# Shaping a nanobody against a DUF779 domain-containing protein

A phenylalanine in a loop is the most distinctive residue of this site on the target, a DUF779 domain-containing protein. Several hydrophobic side chains of the starting nanobody gather around it. All structures and outcomes here are computational predictions, plausible but not measured by experiment.

Target sequence: MMVDKVTATEATLELIEFLKKKHGNELMFHQSGGCCDNSAANCYLSGELTIGPGDEYLGAIGGCPFYMSKSQYEYWKHTQLIIDVIDGHGGTFSLEGPEGKAFHTRSRVFTDEELAELSSAKN

Starting nanobody: QLQLVESGGGLVQAGGSLRLSCTASGSVFAMGWFRQGPGKEREFVAVIWLKYGLTYYVDSVKGRFTISRDNAKNTLYLQMNSLKSEDTAVYYCAALSHDRGLGKPYWGKGTRVTVSS

Modelled complex:
């Protein structure tokens, strides 16, 4: 069984589809480096930003690539990120802000079986 | 250490106009205006992405506010027309620069706008 490093709630998938209709299909996510867990996942247009060598690819949600800084990923690597939606204004410059919504990052600790799967996949 | 310096705030009567300016000291790839009214959280107003010039606005200011920039001066503008009392706020310039990482904007000190009825 493949273990996803990042997943999305149904509410998140619905908001992604709305944003795709409004802004086009080439969206991307970057996890905010703000304080602690429960920080923002920022949604941007892919063509406007350059992902650099300090960014880690975690997977895709709603067909949109999801990145995090490598230094922050060291802190988060034992957890699965679960992207949810709450009412709010979103992260700075994030596309959902004008909609009165905020992508909100929740997390859970991987099980031992999941950690073993993740280690095997890396070789 | 990008620095953002706002100017252009002041007291204006409802229906009036103001133009805000923000000069960035270094390279940025997005700039925008945010505002914080009395007793409220900071909210998005308008953003411009510099590569292709994509702009977007909060619905409450569409048709009244125009964001623009002068690339040569690295200066962002917000033209605010038909001002309403609910536009009263401290307006902050914000910018994204790659040197701080994605998702961590730089902020200006803010410029106060007061709209009297």
């Amino acid at each position: 069984m493949m273990v996803d490093k990042v997943t999305a709630t149904e509410a998140t998938l619905e908001l992604i589809e709305f944003l795709k209709k409004k802004h086009g299909n080439e969206l991307m996510f970057h996890q905010s480096g703000g304080c602690c867990d429960n920080s923002a996942a920022n949604c941007y247009l892919s063509g406007e930003l350059t992902i650099g060598p300090g960014d880690e690819y975690l997977g895709a949600i709603g067909g949109c690539p999801f990145y995090m800084s490598k230094s922050q990923y060291e802190y988060w690597k034992h957890t699965q990120l679960i992207i949810d939606v709450i009412d709010g204004h979103g992260g700075t410059f994030s596309l959902e802000g004008p909609e009165g919504k905020a992508f909100h990052t929740r997390s859970r600790v991987f099980t031992d079986e999941e950690l073993a799967e993740l280690s095997s996949a890396k070789n | 250490q990008l620095q953002l310096v706002e100017s252009g705030g002041g007291l204006v009567q409802a229906g009036g106009s103001l133009r805000l300016s923000c000069t960035a000291s270094g390279s940025v790839f997005a700039m925008g205006w945010f505002r914080q009214g009395p007793g409220k959280e900071r909210e998005f107003v308008a953003v411009i992405w510099l590569k292709y010039g994509l702009t977007y606005y909060v619905d409450s200011v569409k048709g009244r506010f125009t964001i623009s920039r002068d690339n040569a001066k690295n200066t962002l503008y917000l033209q605010m027309n038909s001002l309403k009392s609910e536009d009263t706020a401290v307006y902050y310039c914000a910018a994204l620069s790659h040197d701080r990482g994605l998702g961590k904007p730089y902020w200006g000190k803010g410029t106060r706008v007061t709209v009297s009825s």

Residues are numbered sequentially along each chain, without an antibody numbering scheme. Mutations are always in the binder, and each mutant is built from, and compared with, the best design so far.

## The surface around target F93 and L49

The first mutant combines K51->P and Y56->S. Binder K51 grazes target G47 and E48, while Y56 rests on target L95 and P98. The modelled interface deteriorates, and the binder cannot be placed reliably. Proline may constrain its loop, or serine may be too small to replace the ring, but the two effects cannot be separated.

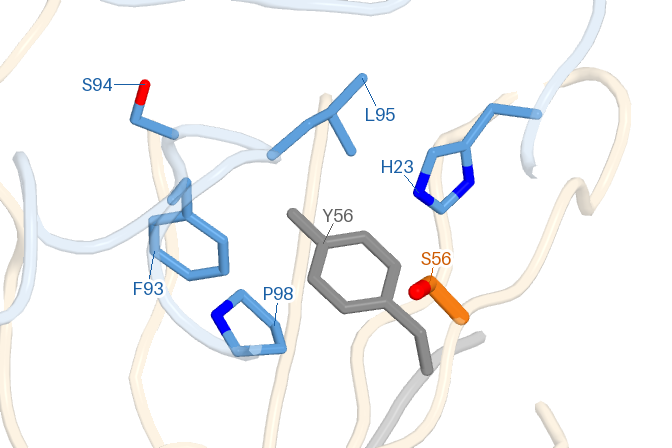
Y56->S, with the old side chain in gray, the new one in orange, and target residues including F93, L95 and P98 in blue. Each close-up shows one of several predicted models, with close polar atoms joined by dashes; a bond that most other predictions lack is treated as absent in the text.

Binder L96 lies against target F93, and H98 just reaches target T50. With L96->I and H98->Y, predicted binding is essentially unchanged. The isoleucine touches target T92 and F93, and the tyrosine meets L49 and hydrogen-bonds to the T50 backbone. These added contacts bring no net benefit, so the starting design stays.

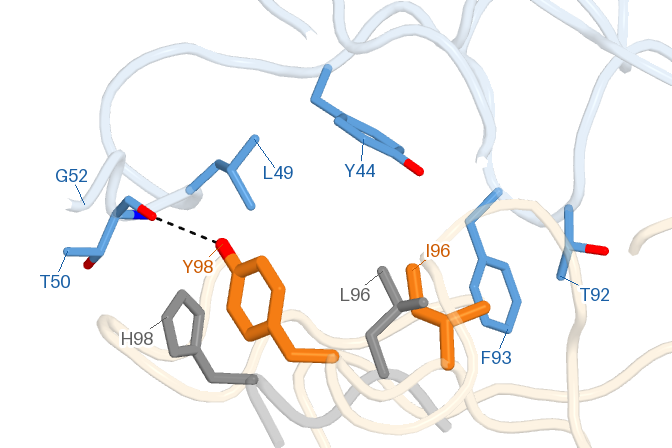
L96->I and H98->Y near target L49, T50, T92 and F93.

L102->F replaces a leucine that sits against target H30 and L49. The mutation is predicted to be tolerated, without advantage, and is not kept. Phenylalanine retains both contacts and adds target Y44, suggesting that either hydrophobic side chain can cover this patch.

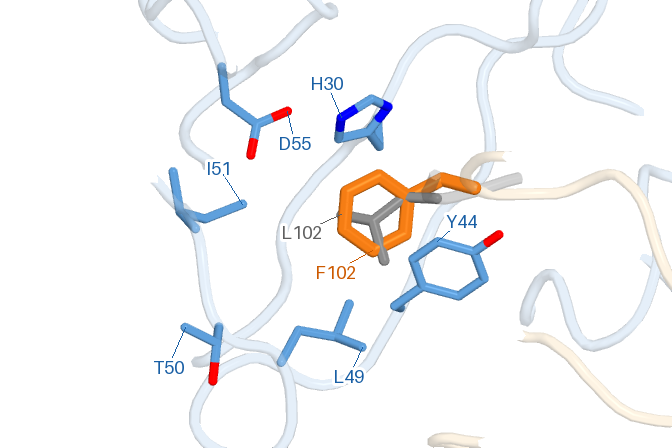
L102->F beside target H30, Y44 and L49.

G32->Y and G103->Y put rings in place of two glycines, the first grazing target F93 and the second target S32, N42 and Y44. The pair is predicted to be severely damaging, and no reliable binding arrangement emerges. One or both tyrosines probably lack room, since glycine allows a closer approach than any other residue.

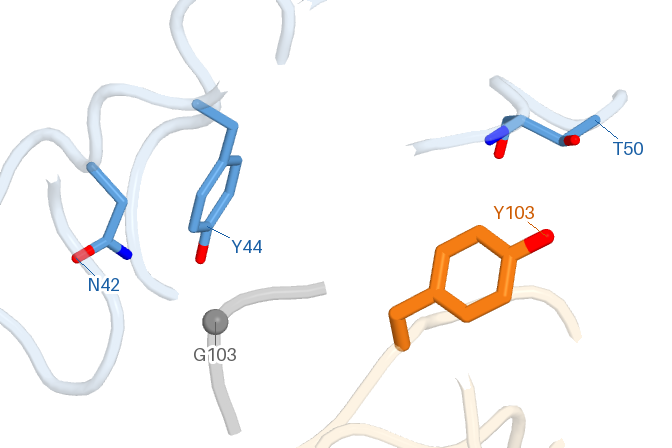
G103->Y, with the mutant laid onto the earlier pose, near target N42, Y44 and T50.

## The target loop from G47 to T50 and its neighbors

Binder Y52 makes only glancing contact with target G47 and E48, and Y52->G removes its side chain. The modelled interface improves greatly, making this the best design so far. The glycine has no consistent target contact, so direct interactions do not explain the gain. Removing the ring may relieve crowding or let the binder loop bend differently.

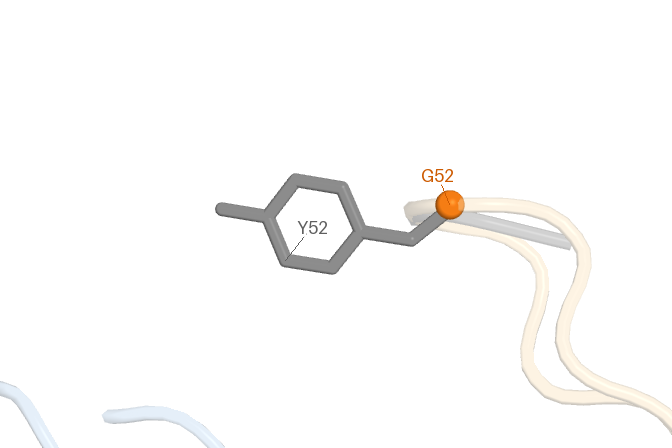
Y52->G, with the old binder laid onto the new pose and no target residue close enough to draw.

The next mutant carries F29->Y and G103->D. Binder F29 now lies against target Y44, E48 and L49, while G103 skims target H30, Y44 and L49. Predicted binding stays about level, and neither mutation is retained. In a shifted pose, the tyrosine keeps only L49, and the aspartate meets target S32 and G33, hydrogen-bonding to the G33 backbone. Binder W49 loses its hold on target F93 and L95, so gains and losses may cancel.

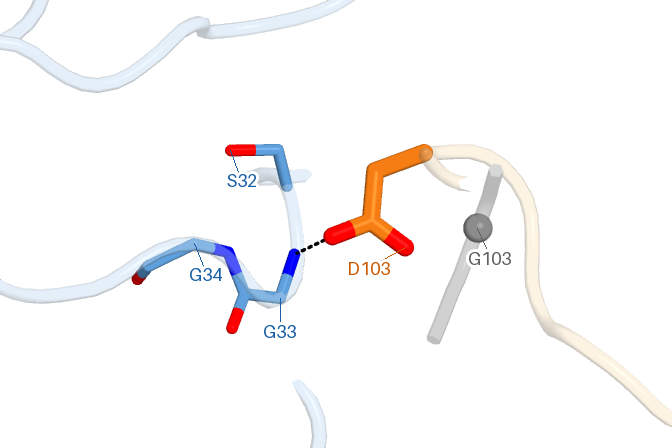
G103->D near target S32, G33 and G34, with the old binder laid onto the new pose.

L96->H changes a leucine resting on target Y44 and F93, and R100->G removes an arginine that brushes target L49 and T50. Together they are predicted to strengthen binding, and both are carried forward. The histidine keeps the F93 contact, while the glycine forms a hydrogen bond from backbone to backbone with T50. A closer approach of the main chain is a plausible reason, although neither mutation is tested alone.

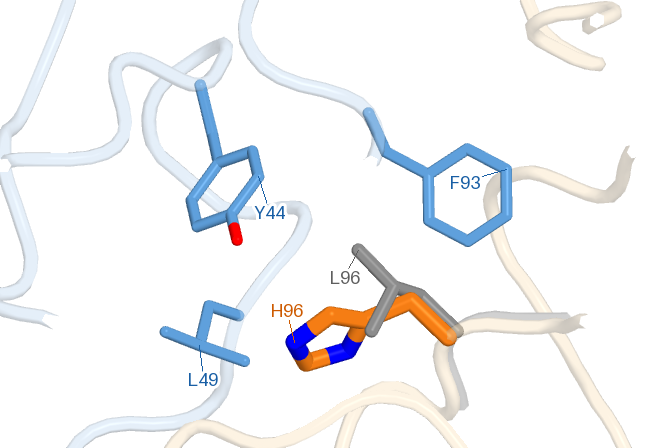
L96->H beside target Y44, L49 and F93.

## The patches at target P98 and H30

W49->Y, Y56->W, G100->D and G101->N come together. Binder W49 hydrogen-bonds to the target F93 backbone and touches F93, L95 and P98. Binder Y56 bonds to target H89 and the G97 backbone, resting on G97 and P98. Of the glycines, G100 holds the bond to target T50, and G101 grazes target D55 and S69. The combination is predicted to weaken binding and is dropped.

Binder Y49 keeps the backbone bond but otherwise touches only L95, and W56 retains only P98. Binder D100 loses the T50 bond, while the N101 backbone gains one to target H30. The lost hydrogen bonds and packing probably outweigh the additions.

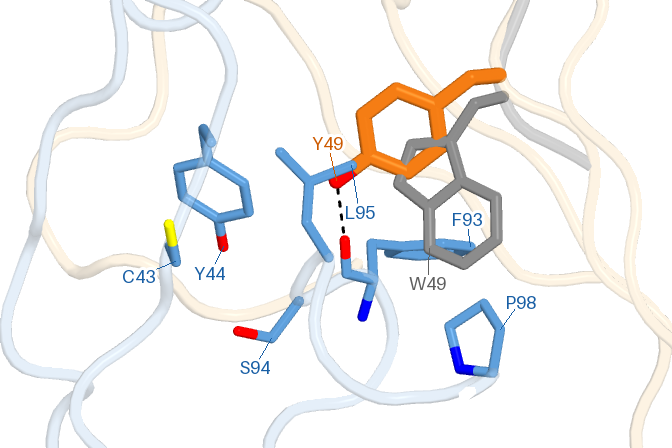
W49->Y among target Y44, F93, L95 and P98.

G103->L adds a side chain where glycine makes faint contact with target H30. The modelled interface deteriorates sharply. Although the leucine reaches target H30, N42, Y44 and L49, the binder shifts, and its W49 loses both the bond to the target F93 backbone and the contact with P98. In this background, making room for leucine appears to cost more than it returns.

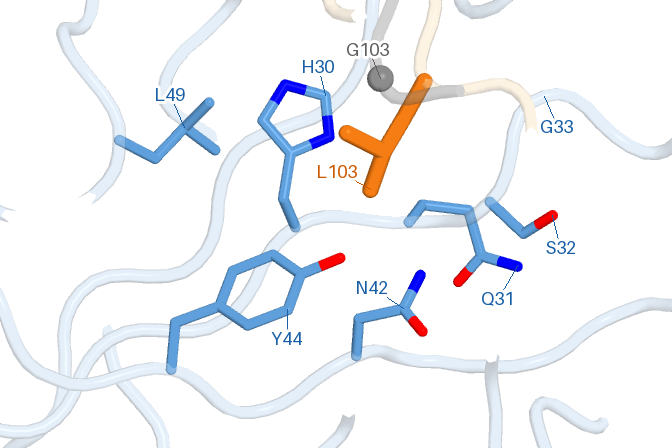
G103->L among target H30, N42, Y44 and L49.

Y56->L replaces the tyrosine that bonds to target H89 and G97 and leans on P98. This is predicted to be damaging. Leucine touches target H23 and P98, but its side chain cannot form hydrogen bonds. The pose also moves, separating binder H98 from target E48. The tyrosine's polar contacts probably help hold this particular arrangement.

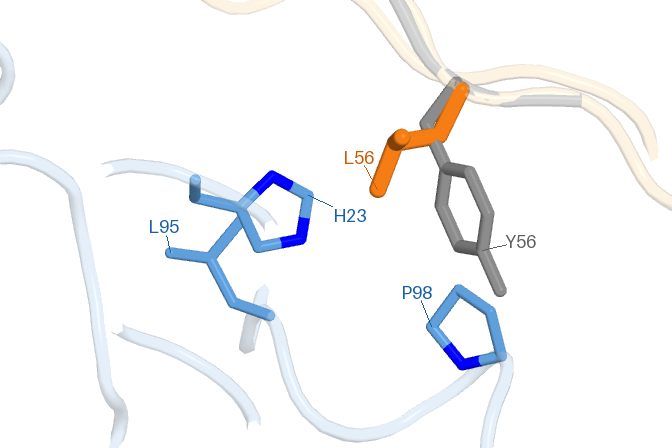
Y56->L near target H23, L95 and P98, with the old binder laid onto the new pose.

Another mutant combines L54->T, H96->L, H98->R and G103->L. Binder L54 skims target H23 and P98, H96 rests on target F93, and G103 grazes target H30. Binder H98 lies against target E48 and hydrogen-bonds to its backbone and to T50. The set is predicted to be advantageous and becomes the best design so far.

The pose shifts. The threonine bonds to target E48, and the restored L96 contacts target Y44, T92 and F93. The arginine bonds to the target T50 backbone and forms a salt bridge with D55. Binder L103 covers target H30, Y44 and L49, and its backbone bonds to that of G33. Because G103->L alone is strongly unfavorable, its effect evidently depends on its companions, which may support a pose that accommodates it.

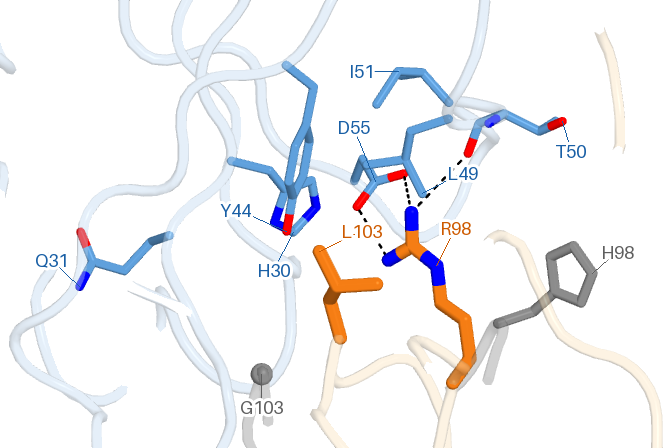
H98->R and G103->L near target H30, Y44, L49, T50 and D55, with the old binder laid onto the new pose.

## Target Y44 and the flanking loops

F29->L, G52->R, L96->F and P105->D span the interface. Beforehand, binder F29 touches target L49, the G52 backbone bonds to target E48, L96 contacts target Y44, T92 and F93, and P105 sits on target T92. The mutant is predicted to weaken binding.

The arginine does gain a salt bridge with E48, and the aspartate a hydrogen bond to T92. However, the new leucine hardly reaches L49, the phenylalanine misses T92, and binder L102 and L103 lose their contacts with target G33. Disturbing that binder loop may outweigh the new polar bonds.

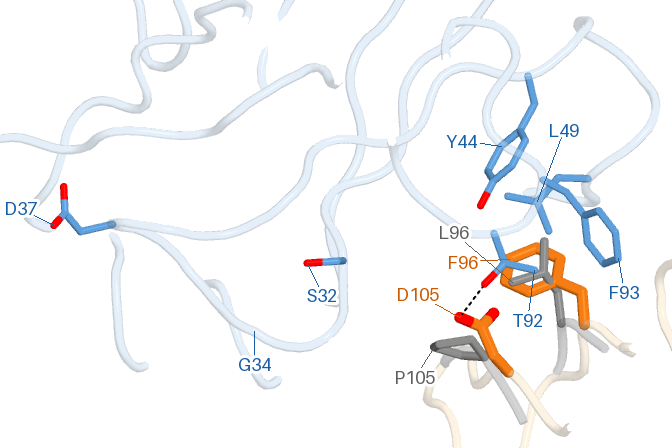
L96->F and P105->D near target Y44, L49, T92 and F93.

Binder L103 covers target H30, Y44 and L49 and bonds to the G33 backbone. With L103->H, the modelled interface deteriorates markedly. Histidine hydrogen-bonds to target H30 and D55 but gives up Y44 and G33 as the pose shifts. Its polar ring seems to favor partners that draw the binder away from a better fit.

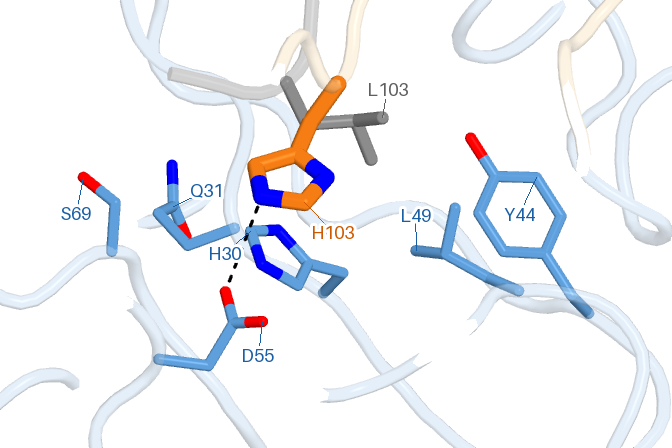
L103->H among target H30, Y44, L49 and D55.

W49->Y, K51->S, T54->Y and R98->L form the next mutant. Binder W49 now rests on target Y44 and E48, while K51, T54 and R98 bond respectively to the target G47 backbone, to E48, and to T50 and D55. The combination is predicted to be highly damaging.

Both tyrosines find partners, Y49 adding target F93 and Y54 adding target H23 and L45, and the serine preserves the G47 bond. The leucine, however, makes no lasting contact. Losing the arginine's salt bridge is a likely contributor, though the other mutations may share the cost.

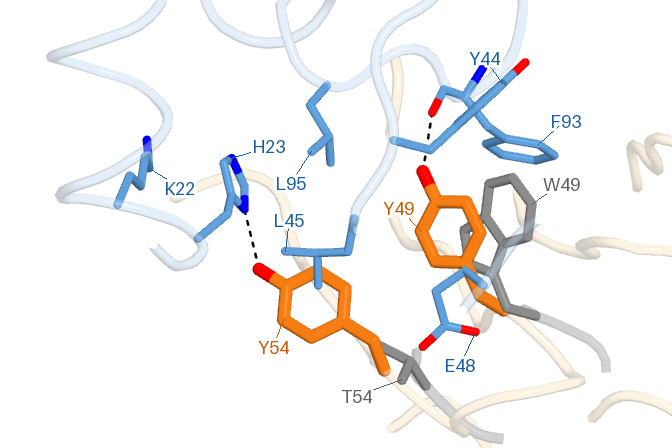
W49->Y and T54->Y near target H23, Y44, L45, E48 and F93.

L96->S and L103->Q put polar side chains in place of two leucines that between them cover target H30, Y44, L49, T92 and F93. They are predicted to weaken binding greatly. In an altered pose, serine retains only F93, and glutamine turns to target S32 and a hydrogen bond with N42. Neither touches Y44, so lost hydrophobic packing is a reasonable explanation.

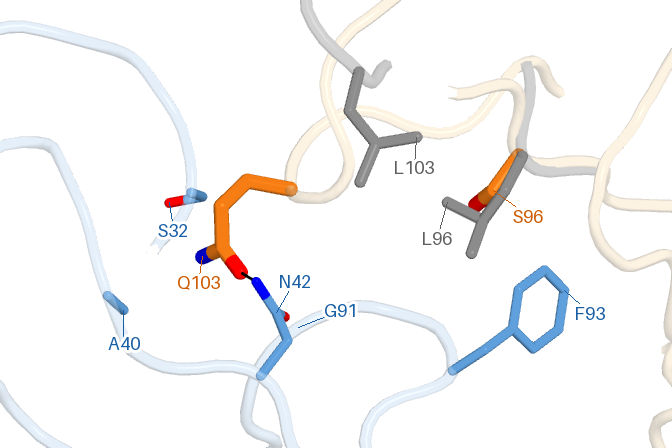
L96->S and L103->Q near target S32, N42 and F93, with the old binder laid onto the new pose.

## Contacts with target L49 and G33

F29->L is paired with G52->S. The phenylalanine lies on target L49, and the glycine backbone bonds to target E48. The modelled interface holds steady, and the pair is not adopted. Leucine still meets L49 and serine bonds to E48, so each seems to do its predecessor's job.

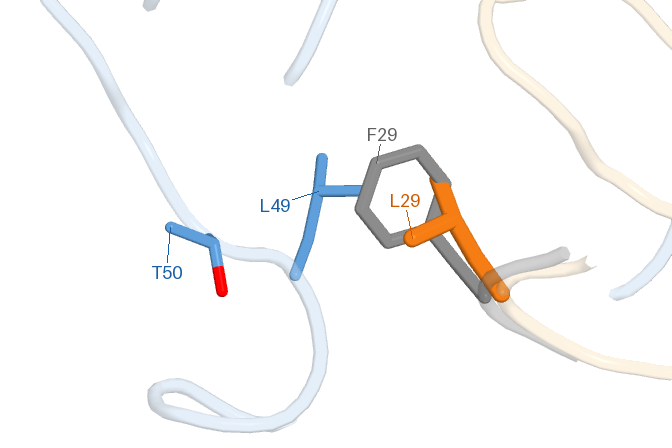
F29->L beside target L49 and T50.

L103->V shortens the side chain lying against target H30, Y44 and L49. The mutation is predicted to be tolerated, but with no clear gain, leucine stays. Valine loses Y44 while keeping H30, L49 and the backbone bond to target G33. Set beside histidine, this suggests that nonpolar character and an undisturbed backbone matter more here than reaching Y44.

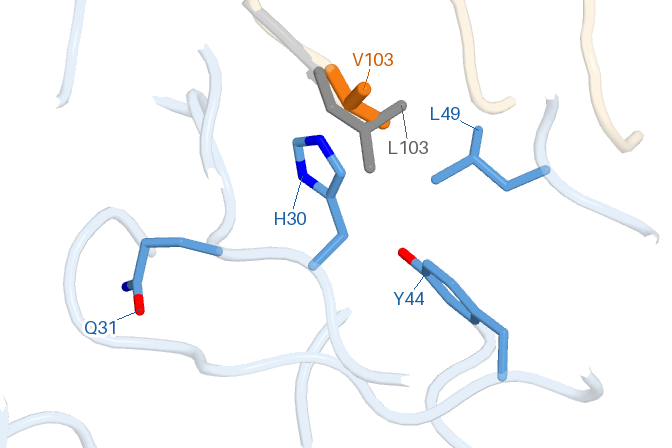
L103->V beside target H30, Y44 and L49.

F29->L on its own replaces the ring resting on target L49. Predicted binding hardly changes, and phenylalanine is retained. The leucine only brushes L49, while binder R98 gains a hydrogen bond to target H30. A ring at position 29 therefore seems dispensable.

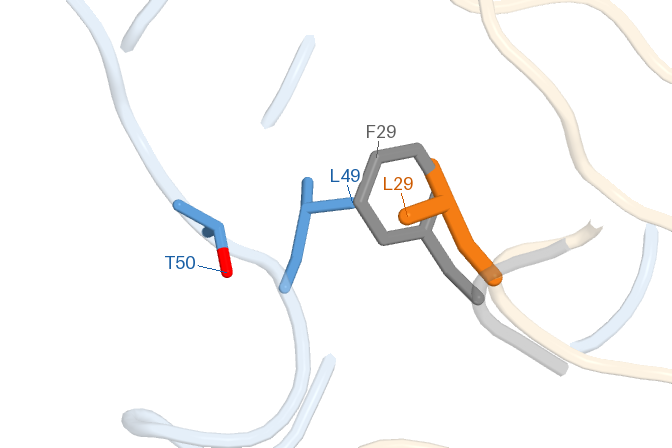
F29->L with target L49 and T50 alongside.

V47->A trims a valine touching target F93, and L102->Q replaces a leucine against target G33 and Q72. The modelled interface deteriorates. Alanine still meets F93, but glutamine keeps only G33. Binder F44 also leaves target F93, and binder L103 loses its bond to G33. Either mutation could be loosening its neighbors.

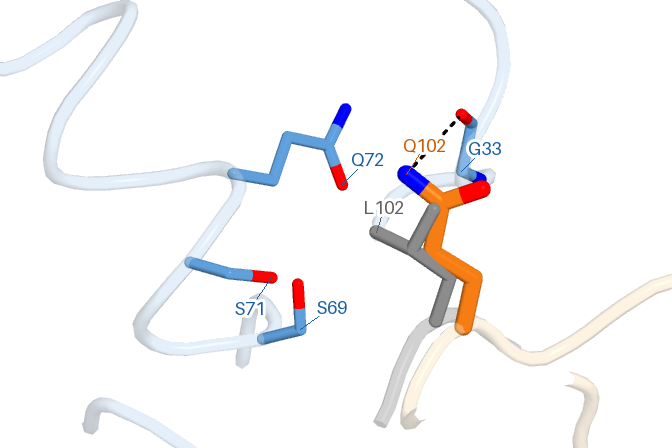
L102->Q near target G33, S69, S71 and Q72.

## The interface as a whole

The best design overall carries Y52->G, L54->T, H98->R, R100->G and G103->L, with position 96 returned to leucine. Its interface is modelled with confidence and is predicted to be far better than that of the starting nanobody.

Final sequence: QLQLVESGGGLVQAGGSLRLSCTASGSVFAMGWFRQGPGKEREFVAVIWLKGGTTYYVDSVKGRFTISRDNAKNTLYLQMNSLKSEDTAVYYCAALSRDGGLLKPYWGKGTRVTVSS

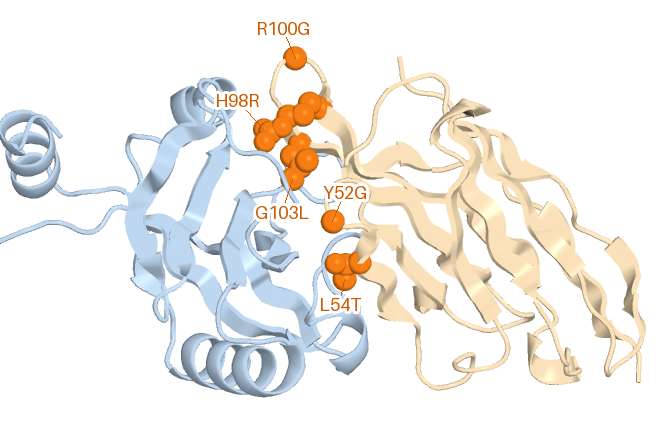
The final complex, with the target in pale blue, the binder in pale orange, and side chains that differ from the start as orange spheres.

The predictions favor hydrophobic cover over two adjoining target patches. Binder A30, F34, F44, V47, A94 and L96 surround target F93, with binder P105 on neighboring T92. Binder L103 covers target H30, Y44 and L49, and binder L102 lies on target G33 and Q72. Position 103 suits leucine or valine in the final background, although leucine is predicted to be very damaging without the accompanying mutations at 54, 96 and 98.

Around these patches, the favored design makes specific polar contacts: binder R98 with target D55 and T50, binder T54 and the G52 backbone with target E48, binder K51 with target G47, and binder E41 with target H89. Small residues suit the binder loops, with glycine or serine at 52 and glycine at 100. Binder W49 and Y56 are best retained, though only Y56 is tested alone, whereas position 29 accepts leucine as readily as phenylalanine.

The predictions argue against tyrosine at 52, tyrosines at 32 and 103 together, polar replacements for L103, and combinations that remove R98. Extra hydrogen bonds are no guarantee of a better modelled interface, especially when they come at the expense of packing or of the backbone bond to target G33.